Side-chain swaps in a nanobody against a CysQ family nucleotidase

The target is a 3'(2'),5'-bisphosphate nucleotidase CysQ family protein from Caulobacteraceae.

Target sequence: PIRVRERPADAVALVSHSISDEDALRLAARNGCTQWQGMDSSLKFCLIAEGRFDAYPRTGPTSEWDTAAGQAVLEAAGGRVLAEDGRPLAYGKPGFLNGPFSAIGA

Starting nanobody, numbered sequentially along the chain: QVQLVESGGGLVQPGGRLRLSCAASGFIFSYSMVQWYRQSPGTERELVAAISPKGSYTDYGDSVKGRFTISRDNAKTTVYLEMNSLKPEDTATYYCSAPGPYEPYWGRGTQVTVSS

Predicted structure:
Amino acid sequence: PIRVRERPADAVALVSHSISDEDALRLAARNGCTQWQGMDSSLKFCLIAEGRFDAYPRTGPTSEWDTAAGQAVLEAAGGRVLAEDGRPLAYGKPGFLNGPFSAIGA
Amino acid sequence: QVQLVESGGGLVQPGGRLRLSCAASGFIFSYSMVQWYRQSPGTERELVAAISPKGSYTDYGDSVKGRFTISRDNAKTTVYLEMNSLKPEDTATYYCSAPGPYEPYWGRGTQVTVSS
């Protein structure tokens, strides 16, 4: 069984390796994280679900099929995936496109 | 296999300087924040300095701010800690660390001793 970890004081956000340090700092801080790690792997949801990392903020475009399986895994492990308005990331949207979201452990 | 290898520690007099290096391999170094920590016997591990993946953001523990400088060379996959104006309370084992997918990566450490 996997589950999200208790959020440590030095929480770590997973971000795209391609964004600037300035943007990474801003996204990490918005999600209560003091550190960040670049990652291009689709495994970001799974790593948070396993309790290895704490948040995955995303501002670039994704399709609903890019996020659905990961969201299910993370939610089953006790995490959440939130749209900008603070509600769970919804499905069935026009064009099946996501806006920005944050995948969060504890 | 991930490796972090610290070097550059030693004995130095108060007011002296040392430069620590952390040579990294086995992961994509340029994607990763790297931190220096230190620990003295009987104390908890203390964050000394952190550097962002591209090197443009650094942060320091209050006790070393203004005396220590962290830097990185992504082409050589190495992080440095320049330590100036050393004090006896800087005596500790210094470790470099980076986030990992399962647990943080840690080096074995290098001893710094500041003593007359």

All structures and binding changes described here are computed predictions, not measurements.

When P99->A is introduced into the starting nanobody, predicted binding is weakened. P99, in the binder's CDR3 loop, rests against target V12. The alanine mutant cannot be placed reliably on the target, so there are no new contacts to explain the loss. The starting design remains the incumbent, the best design so far.

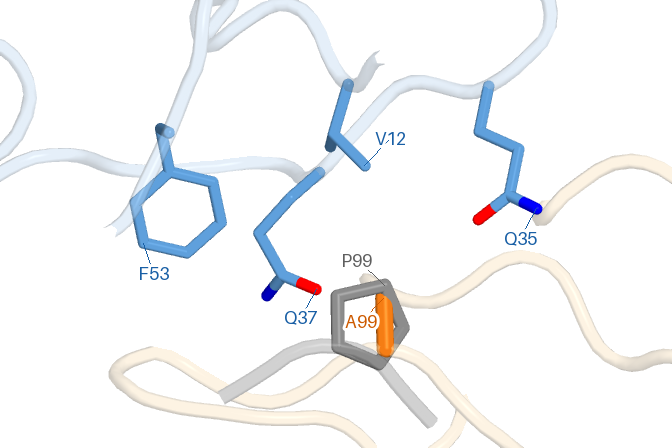
P99->A with target V12, Q35, Q37 and F53, showing the old side chain in gray, the new one in orange and target residues in blue. In every panel, a dashed line is a polar contact in that particular model; the text counts only contacts that most of the models share.

P104->R is predicted to be favorable for binding. This CDR3 proline has no steady contact with the target, whereas the long, positively charged arginine forms a salt bridge with target D10 and a hydrogen bond to target Q35. Binder K54 also gains a hydrogen bond to the backbone of target I19. The added polar contacts probably account for the gain, and this mutant becomes the incumbent.

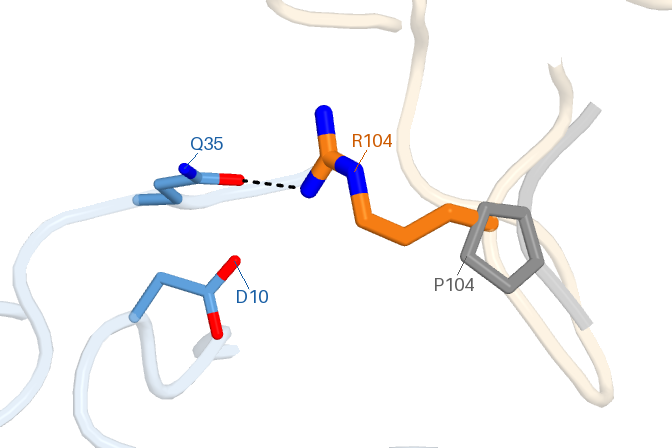
P104->R with target D10 and Q35.

For S56->D, the prediction is poorer binding. S56, in CDR2, hydrogen-bonds to target D21 through both its backbone and its hydroxyl. Aspartate keeps the backbone bond but replaces the hydroxyl with a negative charge close to that of D21, and binder Y57 loses its contact with target W36. Trading a hydrogen bond for repulsion is the likely cost, and the swap is dropped.

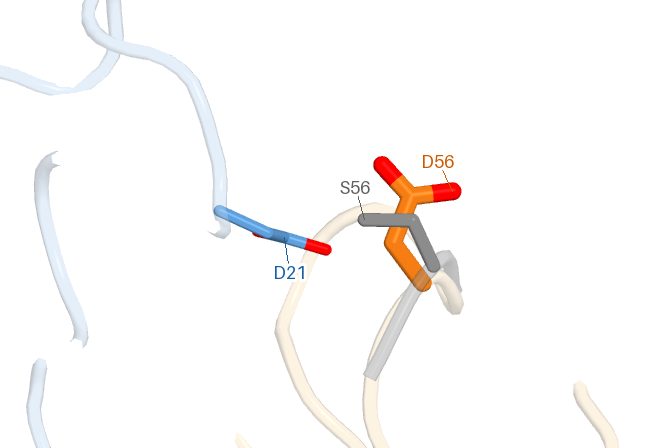
S56->D with target D21.

The affinity of the P101->L mutant is estimated to be close to that of the incumbent. P101 in CDR3 only grazes target L47, R52 and F53, while leucine settles against target M39. The new hydrophobic contact brings no evident advantage, so proline stays.

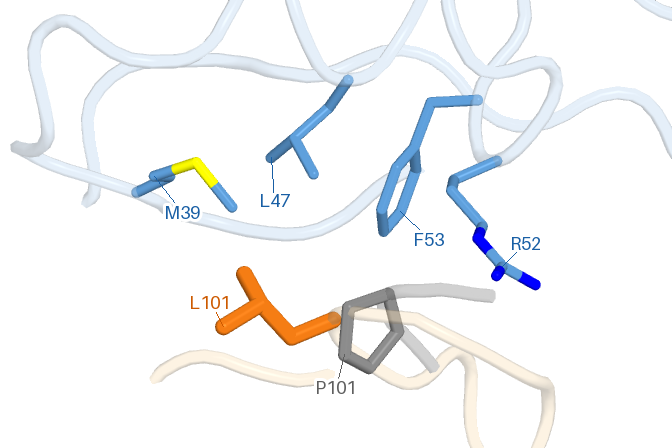
P101->L with target M39, L47, R52 and F53.

Relative to the incumbent, M33->T with Y102->W is predicted to strongly disfavor complex formation. M33 in CDR1 lies against target Q35 and W36, and Y102 in CDR3 against target R52. Threonine may be too short to replace methionine, or tryptophan too bulky to replace tyrosine, but the mutant has no dependable bound structure and neither swap is tested alone. Both are discarded.

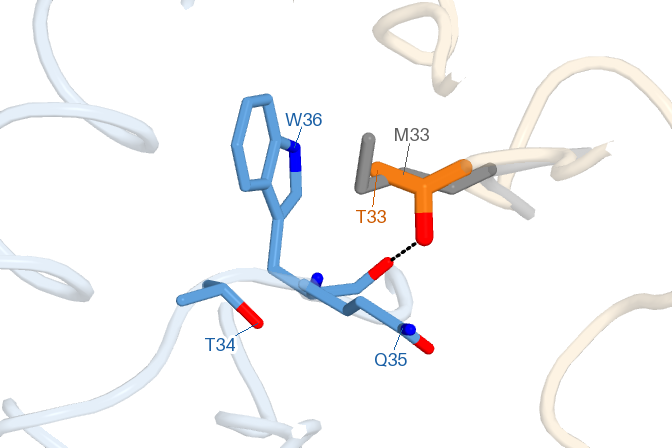
M33->T with target T34, Q35 and W36.

When P99->K and G100->M enter the incumbent together, predicted binding is greatly weakened. Binder P99 contacts target V12, and G100 brushes target R52 and F53. No reliable binding arrangement emerges for the mutant. Two long side chains may crowd this part of CDR3, though their effects cannot be separated, and neither is kept.

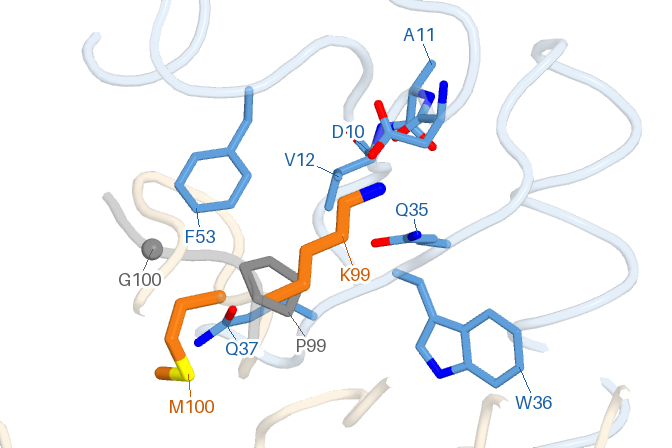
P99->K and G100->M, laid onto the earlier design's pose, with target D10, A11, V12, Q35, W36, Q37 and F53.

Y31->R combined with R104->L is predicted to be highly unfavorable for binding. Y31 in CDR1 leans on target H17 and G38 and shares a backbone-to-backbone hydrogen bond with G38, while binder R104 engages target D10 and Q35. The mutant, whose placement is uncertain, gives up an aromatic ring at one site and a charged hydrogen-bond donor at the other. Either loss could matter, and the incumbent stands.

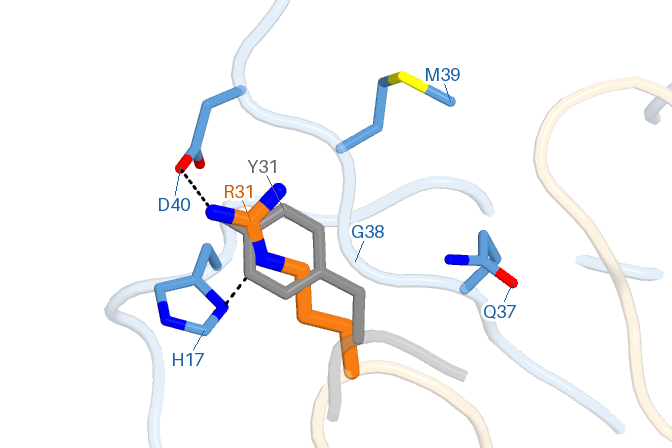
Y31->R with target H17, Q37, G38, M39 and D40.

The computed verdict on G55->I is poorer binding. This CDR2 position makes a backbone hydrogen bond to target D21 with either residue, so the contacts do not explain the result. Glycine may permit a loop shape that the branched isoleucine adopts less easily. G55 is retained.

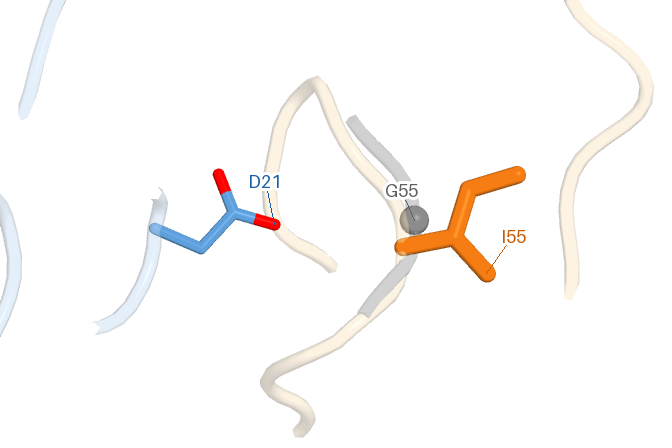
G55->I with target D21.

With P99->A, now made in the design carrying R104, affinity is estimated to be higher than that of the incumbent. Proline's contact with target V12 gives way to an alanine contact with target Q37. Further along CDR3, Y102 stops resting on target R52, and binder E103 forms a salt bridge with that arginine. Removing the rigid proline plausibly lets the loop resettle. The same swap scored against the starting design is a loss, and the two backgrounds differ only at position 104, so its value depends on that residue. A99 joins R104 in the incumbent.

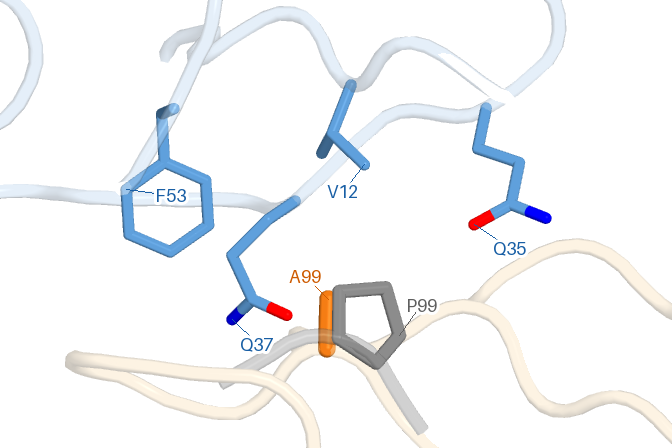
P99->A with target V12, Q35, Q37 and F53.

Compared with this incumbent, S56->R is expected to strongly disfavor complex formation. Arginine keeps the backbone bond and packing with target D21 and adds a salt bridge to target E22, but serine's side-chain hydrogen bond to D21 disappears. Since replacements of both charges fare worse, the small hydroxyl appears to matter more here than charge. Serine stays.

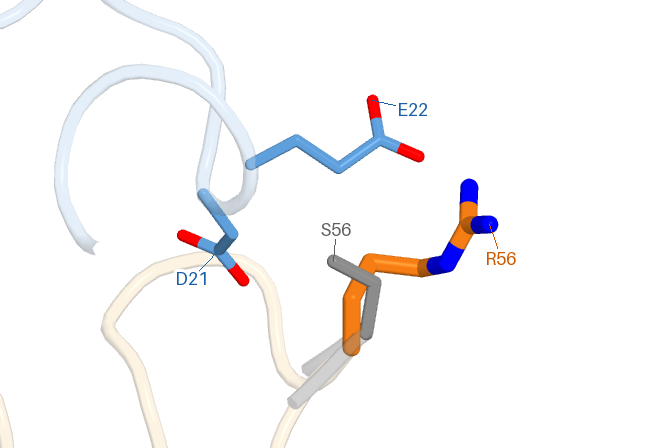
S56->R with target D21 and E22.

When A99->V is introduced, predicted binding is essentially unchanged. Alanine touches target Q37, and the larger valine also reaches target V12 and F53. Binder R104 recovers its salt bridge with target D10, absent in the incumbent, while binder E103 loses its bridge with target R52. These changes may cancel, and alanine is retained.

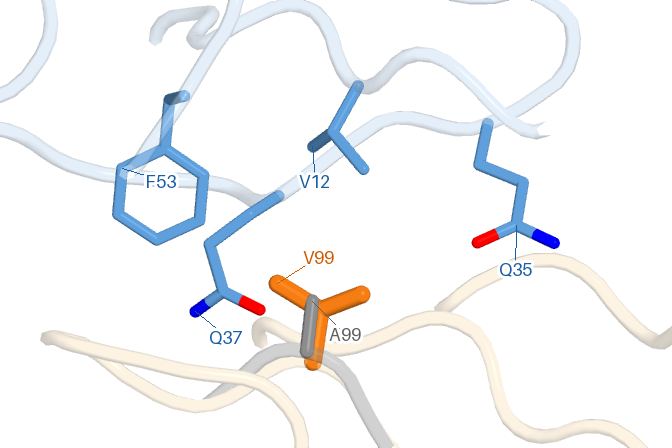
A99->V with target V12, Q35, Q37 and F53.

R104->T is predicted to be very unfavorable for binding. Arginine hydrogen-bonds to target Q35, whereas the shorter threonine makes no lasting contact. Binder Y37, in the framework, also loses hydrogen bonds to target D10 and Q35, and binder K54 loses its bond to the backbone of target I19. New packing of binder P101 and Y102 on target L47 does not make up the difference. R104 seems to steady the interface beyond its own contact, and it stays.

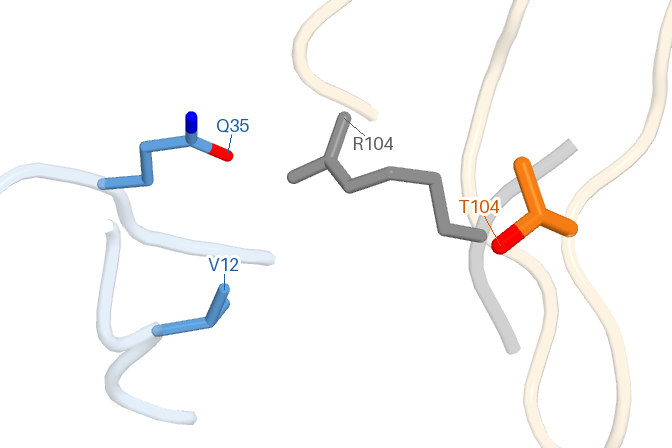
R104->T with target V12 and Q35.

For K54->R together with P101->D, the prediction is improved binding. K54 in CDR2 hydrogen-bonds to the backbone of target H17 and I19. Arginine keeps these bonds and the contacts with target D21, and adds a bond to the backbone of target S18; its broad guanidinium group suits a loop with exposed carbonyls. In CDR3, D101 skims target M39, L47 and F53 as proline does, and now Q37 too, while A99 gains contact with target F53. Neither swap is isolated, so the credit belongs to the pair, and both are carried forward.

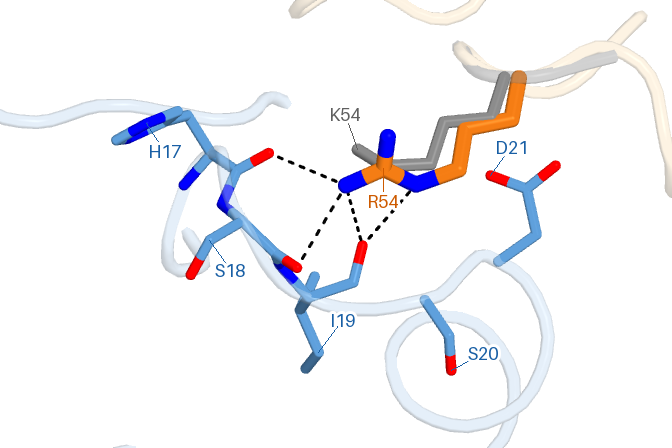
K54->R with target H17, S18, I19, S20 and D21.

The affinity of the binder's Q35->T mutant is estimated to exceed that of the incumbent. This CDR1 glutamine both presses against and hydrogen-bonds to the target's own Q35. Threonine keeps only the hydrogen bond. Meanwhile, the backbone of binder G100 gains a bond to target Q37, and binder A99 loses contact with target F53. The shorter side chain may leave CDR3 room to sit better along the target strand. T35 enters the incumbent.

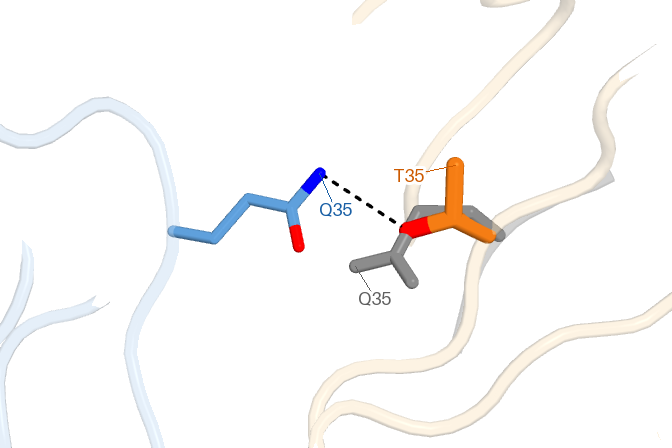
Binder Q35->T with target Q35.

Relative to the incumbent, R54->K with G100->D is modelled as strongly disfavoring complex formation. Lysine holds on to target H17 and D21 but loses the bonds to the backbone of target S18 and I19. Aspartate lacks glycine's backbone bond to target Q37 and only brushes target Q37, M39 and F53. Binder Y31 no longer rests on target G38 and binder Y37 loses its bond to target Q35, although binder D101 gains contact with target M39. Either swap could drive these scattered losses, and both are rejected.

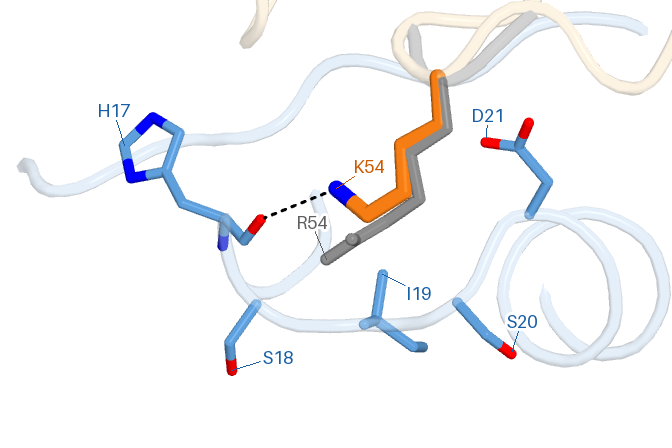
R54->K with target H17, S18, I19, S20 and D21.

When Y57->T is made in the incumbent, predicted binding is weakened. Y57 in CDR2 lies against target L25 and W36, whereas threonine scarcely reaches target D21 and L25. The aromatic ring probably covers this hydrophobic patch in a way a short side chain cannot, so tyrosine is kept.

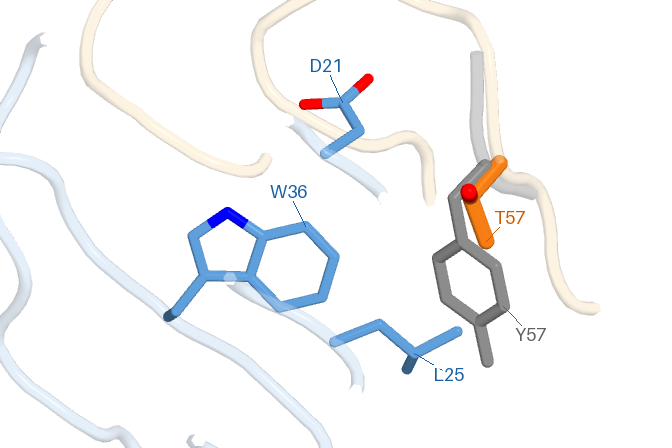
Y57->T with target D21, L25 and W36.

The best design overall carries Q35->T, K54->R, P99->A, P101->D and P104->R. It is predicted to bind far better than the starting nanobody, and its interface is modelled with confidence.

Final sequence: QVQLVESGGGLVQPGGRLRLSCAASGFIFSYSMVTWYRQSPGTERELVAAISPRGSYTDYGDSVKGRFTISRDNAKTTVYLEMNSLKPEDTATYYCSAAGDYERYWGRGTQVTVSS

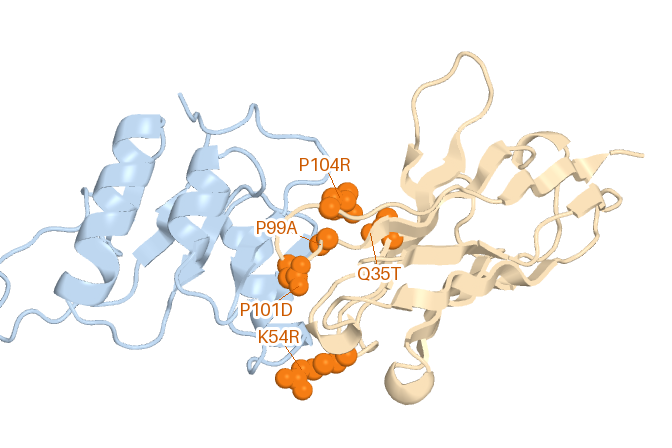
The whole final complex, with the target in pale blue, the binder in pale orange and side chains that differ from the start as orange spheres.

Against this target, the predictions favor a CDR2 that surrounds target D21 with hydrogen bonds, from the serines at 52 and 56 and the backbone of positions 54 to 56. They favor glycine at 55, an aromatic ring at 57 over target L25 and W36, and arginine at 54 for the backbone of target H17 to I19, although that arginine arrives only alongside D101. Along target Q35 to G38, the favored binder packs with Y31, M33 and P53 and hydrogen-bonds through S32, Y37 and a short polar residue at 35.

In CDR3, the predictions favor arginine at 104 reaching target Q35 and, once it is present, alanine or valine at 99. Binder G100 bonds to target Q37, Y102 and E103 meet target R52, and position 101 appears tolerant. The swaps to avoid are charged residues at 56, isoleucine at 55, and threonine at 57 or 104. Replacing binder Y31, M33, G100 or Y102 also looks risky, though that evidence comes only from paired swaps.